# Mutating a minibinder against a Marinobacterium methyltransferase

The target was methylated-DNA--[protein]-cysteine S-methyltransferase from an unclassified Marinobacterium.

Target sequence: MLQLINLNDLSISSERLQSSYLQTEVGFLKVIWCEEGIFTSEFVDGLPGSDEFNSASFLSFLRKHPNQLPLIVQATEFQKSVWQAISKSVTGQCFTYKSLAMDMGKPDAVRAVGSALGKNQHALFIPCHRAIRSDGGLGGFRWGLERKSHLLKLEADGLNLIEQLLA

Starting binder: SKYTIEQKAEKVKNFAMSEGSEEEEELAEEIQELKKNDPEAVEELFAKYEKEFGVNLEKEYEQ

Predicted complex (target, then binder):
Amino acid sequence: MLQLINLNDLSISSERLQSSYLQTEVGFLKVIWCEEGIFTSEFVDGLPGSDEFNSASFLSFLRKHPNQLPLIVQATEFQKSVWQAISKSVTGQCFTYKSLAMDMGKPDAVRAVGSALGKNQHALFIPCHRAIRSDGGLGGFRWGLERKSHLLKLEADGLNLIEQLLA
Amino acid sequence: SKYTIEQKAEKVKNFAMSEGSEEEEELAEEIQELKKNDPEAVEELFAKYEKEFGVNLEKEYEQ
């Protein structure tokens, strides 16, 4: 189960938000977060500014939440249910969009499942890269199919990028 | 019309259950044909889907 916190249930000023950049094998991950949780996580192209990585503070935050990361979301109940479903996966596991819809008991919702995964606000922390098409095609990925392919290859080799960051 | 109401609904359902692969291009073609012949039926079926799942089947989904 993901810990999904509705943004509308929080009263947090923008001054409390922190920005961190994390280097990974598939590029830089930019994270917007505060002590209450992670607001967004997205891959970015290019290097961040010089001394603005702030990675040590974010890694300390991650270590304080070893079992369940608080993810702050603006989402429908259906979107949240899709993100909960894909998050039951383990490193190296893939679902098809069809199998995920069937696992949710909503076999008519295959295109809706894909749309919800495309609205993911938390790269890596909600593992939408693990959904592919039944024909073996990658489908979509908000941060580029080349990056999705690389992530899947790393995970097939047993590498989890979040665990790697914490190592 | 060539199709009953139930047959039209089944074609929309099959399209909505598809992942947009090359093997599923016929399903998209069937929807285009239905739109030409009975655009109001397609509009109603798409509206029903959007009410239930929040997704507009007119647009290709993107992850």

All structures and binding outcomes here were computed, not measured.

## Round 1: E24L

E24, in the binder's second helix, had no identifiable partner because the starting design could not be placed reliably on the target. The predicted outcome of E24L was a loss of affinity. The variant could not be placed either, so no contact explained the drop, and the starting design remained the reference.

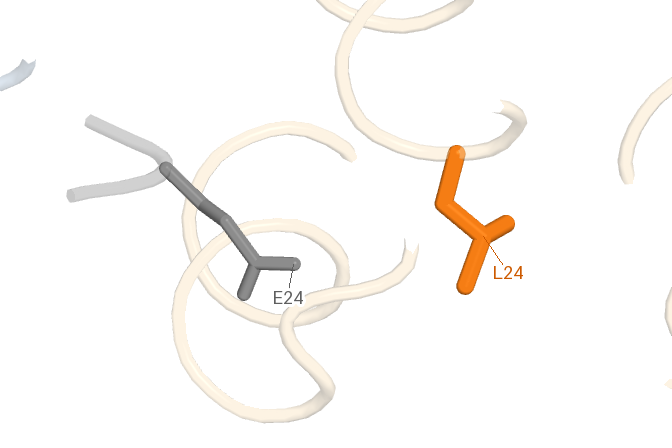
E24L, with the old side chain gray and the new one orange; target residues are blue in these close-ups, but none lies near enough to appear here. Dashes in these pictures mark polar contacts in a single prediction; only those that persist from model to model count as bonds in the text.

## Round 2: M17I+E19T

The binder's M17, in the first helix, and E19, in the following loop, likewise had no established contacts. When introduced together, M17I+E19T were predicted to impair binding. The binding mode stayed undefined, neither mutation could be singled out, and both were dropped.

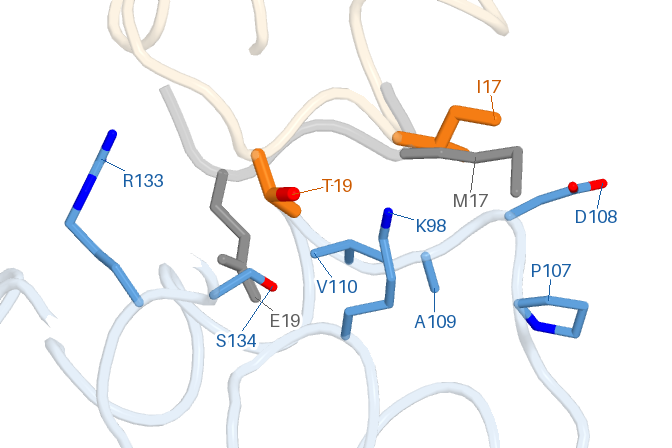
M17I+E19T with target residues including K98, P107, D108 and S134.

## Round 3: E6Q+F53W

E6 sat in the binder's first helix and F53 in its third, neither with a known partner. Modelled with the target, the E6Q+F53W variant was seemingly a stronger binder, and it became the reference.

The complex now had a well-defined arrangement. W53 lay against the target's F78, K106, A109 and A112, while Q6 made no consistent contact. The larger indole ring plausibly anchored the binder on this mostly nonpolar patch, although the two mutations were never tested separately.

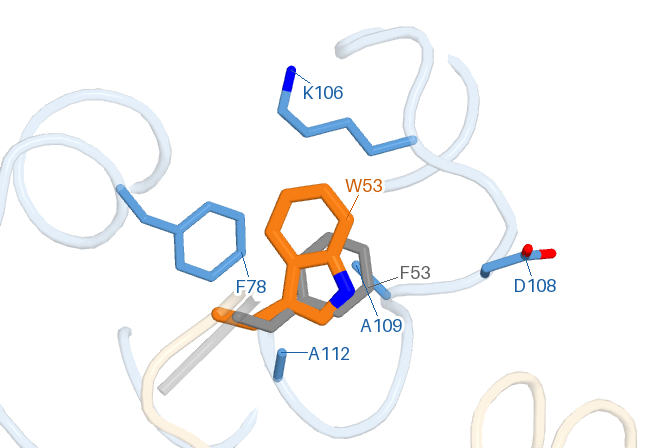
F53W with the target's F78, K106, D108, A109 and A112.

## Round 4: F15E+E19D

In the new reference, first-helix residue F15 rested against the target's R111 and hydrogen-bonded to it through the binder backbone. E19 nestled among the target's Y97, K98, R133 and S134, hydrogen-bonding to the backbone of Y97, K98 and S134 and also to the S134 side chain.

For F15E+E19D, the prediction was a large loss of affinity, with no dependable docking left. Aspartate keeps the charge but may be too short to reach those backbone groups, and glutamate at 15 gives up the aromatic surface against R111. Either could have been responsible.

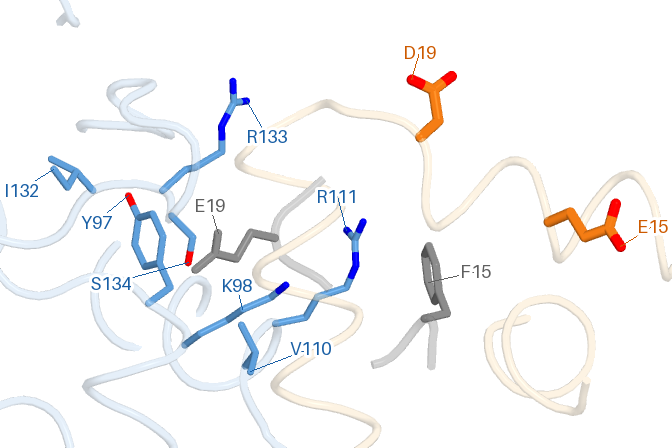
F15E+E19D with target residues including Y97, K98, R111 and S134.

## Round 5: G20E

G20, in the loop between the binder's first two helices, only grazed the target's R111 and R133. Introducing G20E was predicted to impair binding severely, and the placement became uncertain. An acid near two arginines looks attractive, but glycine allows backbone angles that other residues disfavor, and the loop may have needed them to position E19.

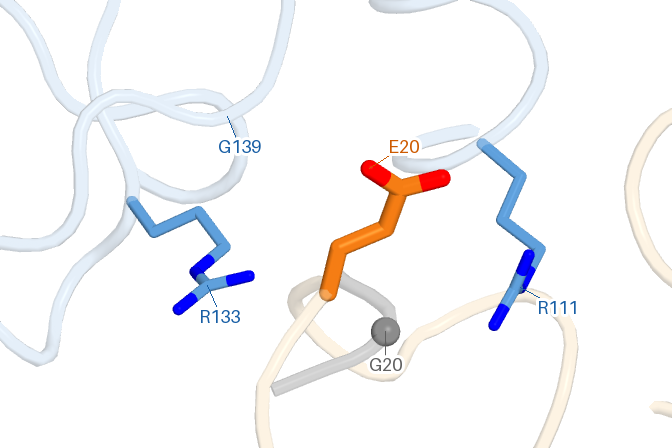
G20E with the target's R111, R133 and G139.

## Round 6: E23D

E23, in the binder's second helix, made marginal contact with the target's D135. In the model, the E23D variant appeared to be a much weaker binder and lacked a settled binding mode. So light a contact did not explain the size of the loss, though aspartate's lower helix propensity may have contributed.

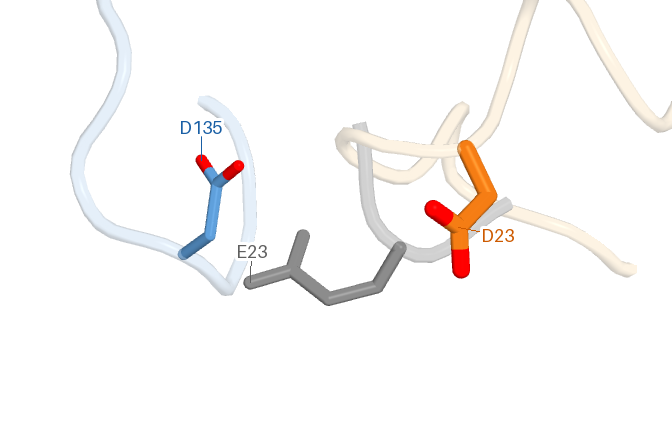
E23D beside the target's D135.

## Round 7: A16D

The backbone of A16, in the binder's first helix, hydrogen-bonded to the target's backbone at V110 and R111. The computed result for A16D was a steep fall in affinity, with no reliable complex. Backbone hydrogen bonds require the chains to approach closely, which probably left little room for a larger, charged side chain.

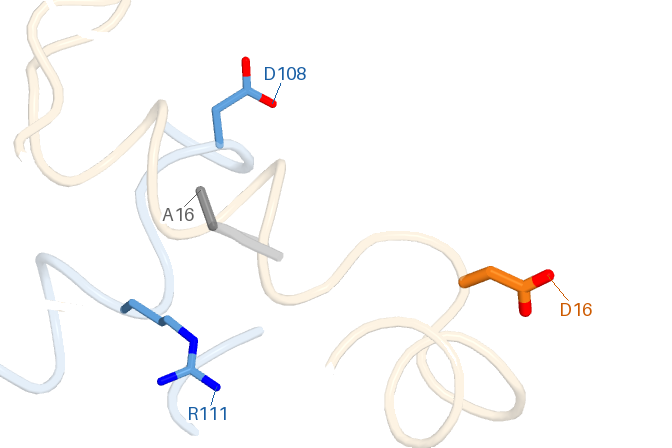
A16D with the target's D108 and R111.

## Round 8: S21W

The binder's loop residue S21 sat against the target's D135. Putting tryptophan there was expected to weaken binding sharply, and the variant had no clear placement. A bulky ring was probably a poor replacement for a small polar residue in a short loop beside a carboxylate.

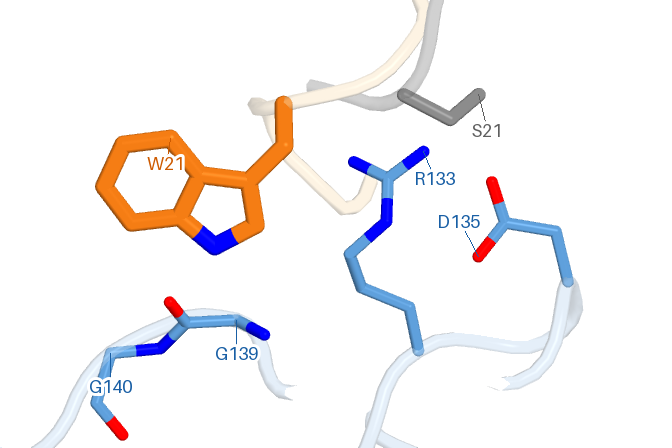
S21W with the target's R133, D135, G139 and G140.

## Round 9: M17T

The binder's M17 now leaned on P107 and D108 in a target loop. The modelled M17T variant seemed a weaker binder, and its position on the target was unresolved. Threonine is shorter and branches at the beta carbon, so it may have both lost reach and destabilized the helix.

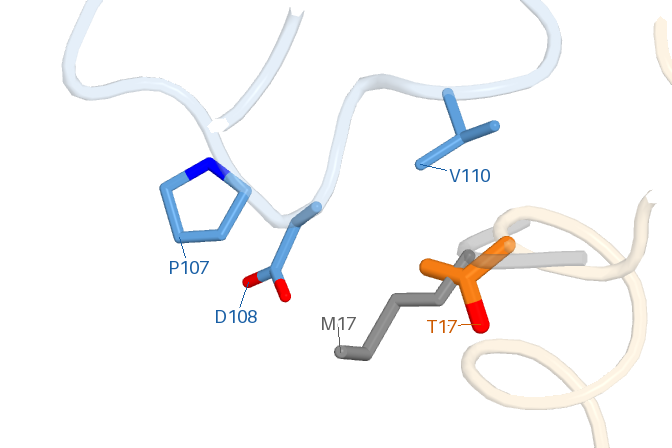
M17T with the target's P107, D108 and V110.

## Round 10: F15W+E19Y

These mutations replaced the binder's F15, which lay against the target's R111, and E19, with its hydrogen bonds to the target's Y97, K98 and S134. The predicted outcome was lower affinity, without a trustworthy arrangement of the complex. Tryptophan preserved the aromatic character at 15, whereas tyrosine could hardly reproduce a carboxylate's hydrogen bonds. That made E19Y the likelier culprit, though this round could not separate them.

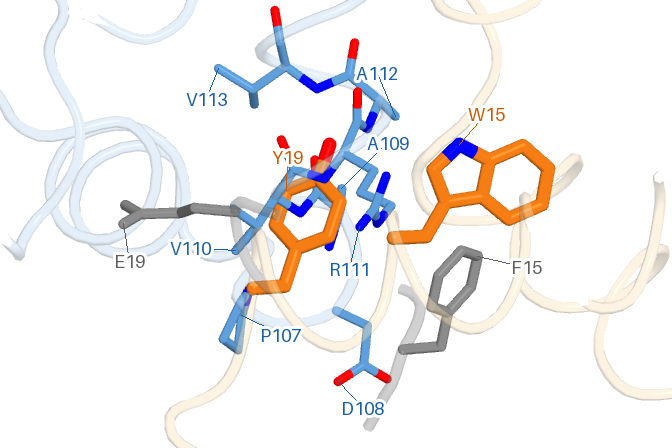
F15W+E19Y with the target's stretch from P107 to V113.

## Round 11: E22N

E22, early in the binder's second helix, just brushed the target's D135. When introduced into the reference, E22N was predicted to impair binding greatly, leaving the docking undefined. The contacts offered no explanation. Glutamate often stabilizes the start of a helix, so the effect may have arisen within the binder.

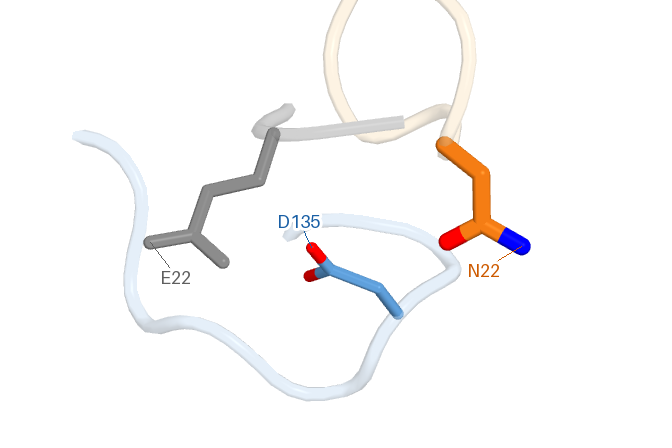
E22N beside the target's D135.

## Round 12: G20A+E24D

The binder's G20 lightly touched the target's R111 and R133, while E24 formed a salt bridge with the target's K98. Modelled in complex, G20A+E24D was apparently a weaker binder and could not be positioned with confidence. Alanine may have restricted the loop, as suspected for G20E, or the shorter acid may have fallen short of K98.

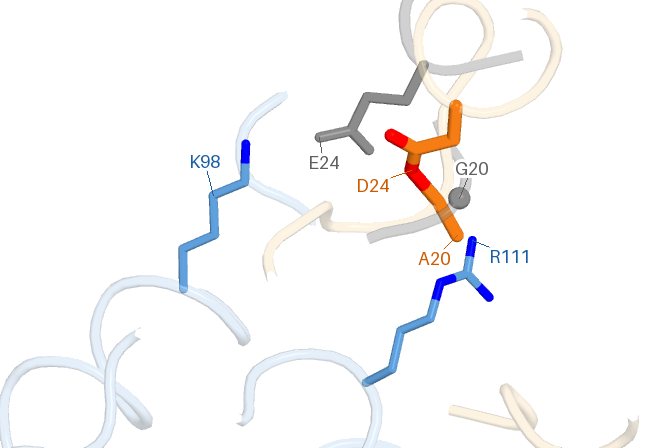
G20A+E24D with the target's K98 and R111.

## Round 13: E23R+V55Q

The binder's E23 was at the fringe of the target's D135, and V55, in the loop after the third helix, contacted the target's A112 and S115. The prediction for E23R+V55Q was a major loss of affinity, and no convincing complex emerged. Any attraction between arginine and D135 was evidently insufficient. Glutamine may have spoiled a compact nonpolar contact, but position 23 had already proved sensitive by itself.

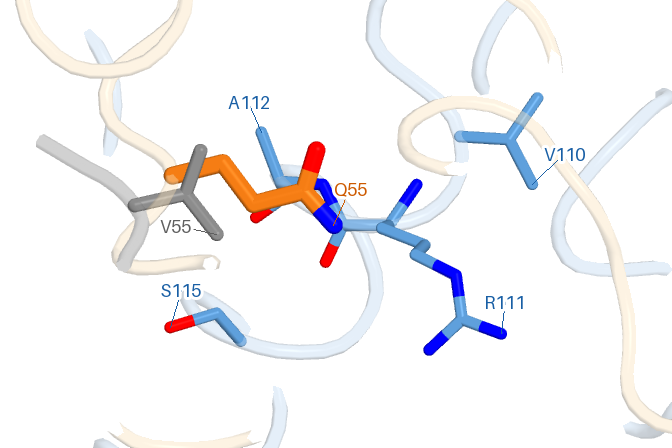
V55Q with the target's V110, R111, A112 and S115.

## Round 14: M17V+E62S

M17 lay against the target's P107 and D108, and E62, near the binder's C-terminus, skimmed the target's G114, G139 and G140. Together, M17V+E62S were predicted to impair binding, and the binding mode was again unclear. Like isoleucine and threonine, valine is beta-branched and may have suited helical position 17 poorly, although E62S could have contributed.

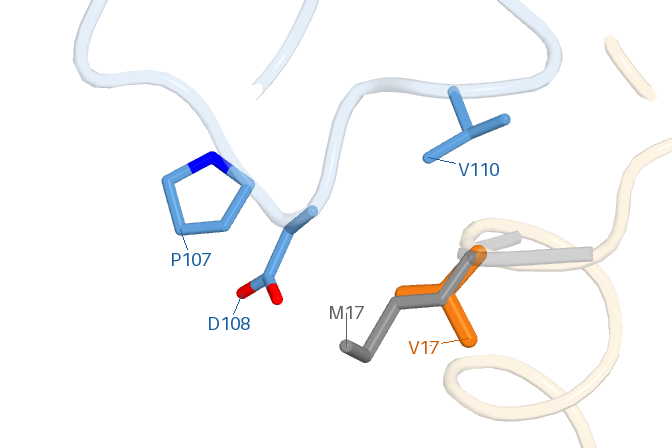
M17V with the target's P107, D108 and V110.

## Round 15: F15W+A16R

The binder's F15 and A16 both hydrogen-bonded through their backbone, F15 to the target's R111 and A16 to V110 and R111. In the model, F15W+A16R looked like a far weaker binder, with no stable placement. Arginine would bring bulk and positive charge close to R111. Together with A16D, this suggested crowding at position 16, without settling the role of W15.

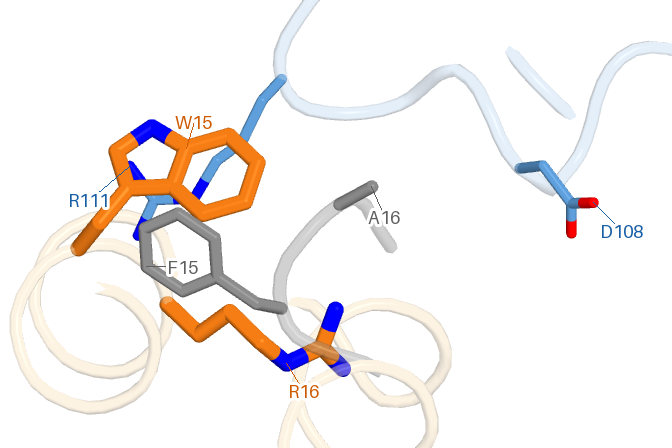
F15W+A16R with the target's D108 and R111.

## Round 16: M17R+E62F

The binder's M17 contacted the target's P107 and D108, while E62 had only glancing contact with three target glycines. The predicted outcome of M17R+E62F was a large gain of affinity, and this variant became the reference.

R17 lay against the target's D108 and formed a salt bridge with it, while F62 had no persistent partner. Elsewhere, the binder's E60 gained a hydrogen bond to the target's S115 and a salt bridge with K119, and the binder's Q63 left the target's L117, G118 and G140.

Arginine is long and helix-friendly like methionine, and adds a charge that complements D108. That was a plausible source of the gain, but the C-terminal contacts changed too, and neither mutation was tested alone.

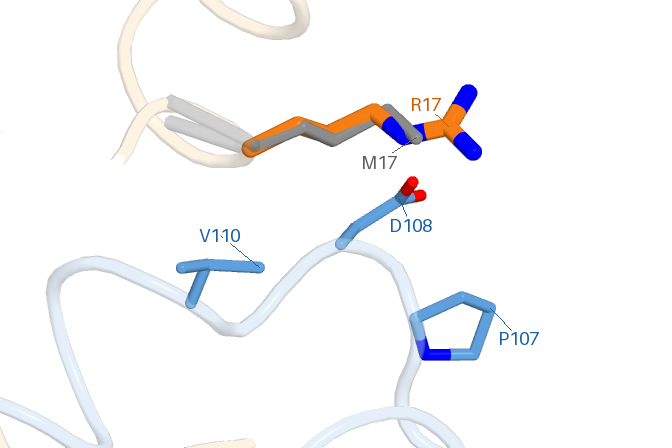
M17R with the target's P107, D108 and V110.

## Round 17: E19V+E52I

The binder's E19 still hydrogen-bonded to the target's Y97, K98 and S134, whereas E52, in the third helix, had no regular target contact. Introducing E19V+E52I was predicted to damage binding badly, and the defined complex was lost. Valine cannot make side-chain hydrogen bonds, making E19V the likelier cause. Every replacement of E19 had accompanied a predicted loss, though always alongside another mutation.

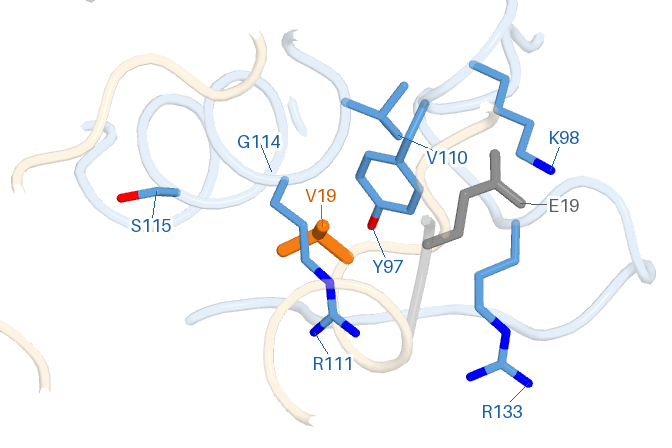
E19V with target residues including Y97, K98, R111 and R133.

## Round 18: F15W

The binder's F15 lay against the target's R111 and made a backbone hydrogen bond to it. The F15W variant, modelled with the target, was seemingly a stronger binder and became the reference.

W15 kept both interactions and added no new partner. Its broader ring may simply have covered the arginine better. This pointed to E19Y and A16R as the problems in rounds 10 and 15, with the caveat that those rounds used a reference without M17R+E62F.

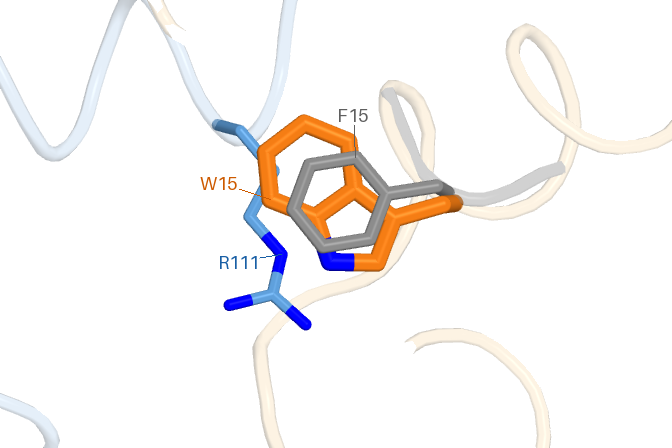
F15W beside the target's R111.

## What the predictions favor for this target

The best design carried E6Q+F15W+M17R+F53W+E62F. It had a confidently modelled interface and was predicted to bind far better than the starting binder.

Final binder: SKYTIQQKAEKVKNWARSEGSEEEEELAEEIQELKKNDPEAVEELFAKYEKEWGVNLEKEYFQ

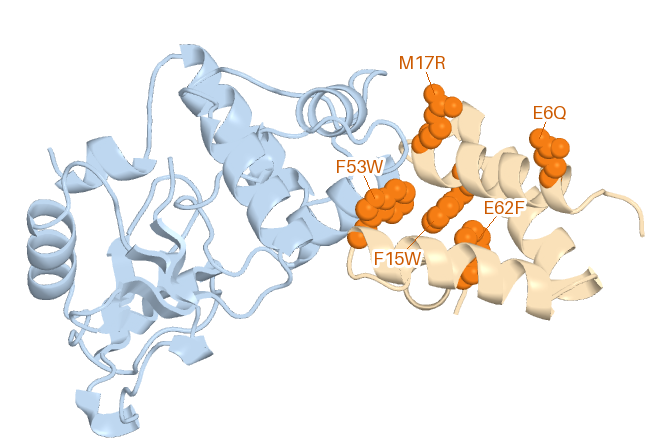
The final complex, with the target pale blue, the binder pale orange and the side chains that differ from the start as orange spheres.

The predictions favored a binder that gathered closely around the target's D108 to A112. At R111, that meant a large aromatic at binder position 15, a small alanine at 16 compatible with backbone hydrogen bonding, and hydrogen bonds from S18. At D108, it meant a long, positive arginine at 17, with the binder's K13 alongside. The binder's W53 covered the target's F78, D108, A109 and A112, while its L57 added nonpolar contact with R111 and A112.

Full-length glutamates supplied the surrounding polar contacts. The binder's E19 reached the target's Y97, K98 and S134, its E24 paired with K98, and its E60 engaged S115 and K119.

The models argued against beta-branched residues at binder position 17, larger charged residues at 16, shortening or replacing E19, and a polar substitute for V55, although much of that evidence came from paired mutations. They also favored leaving the binder's G20 to E24 intact, since every variant with a change there lost predicted affinity, even where the original residue hardly met the target.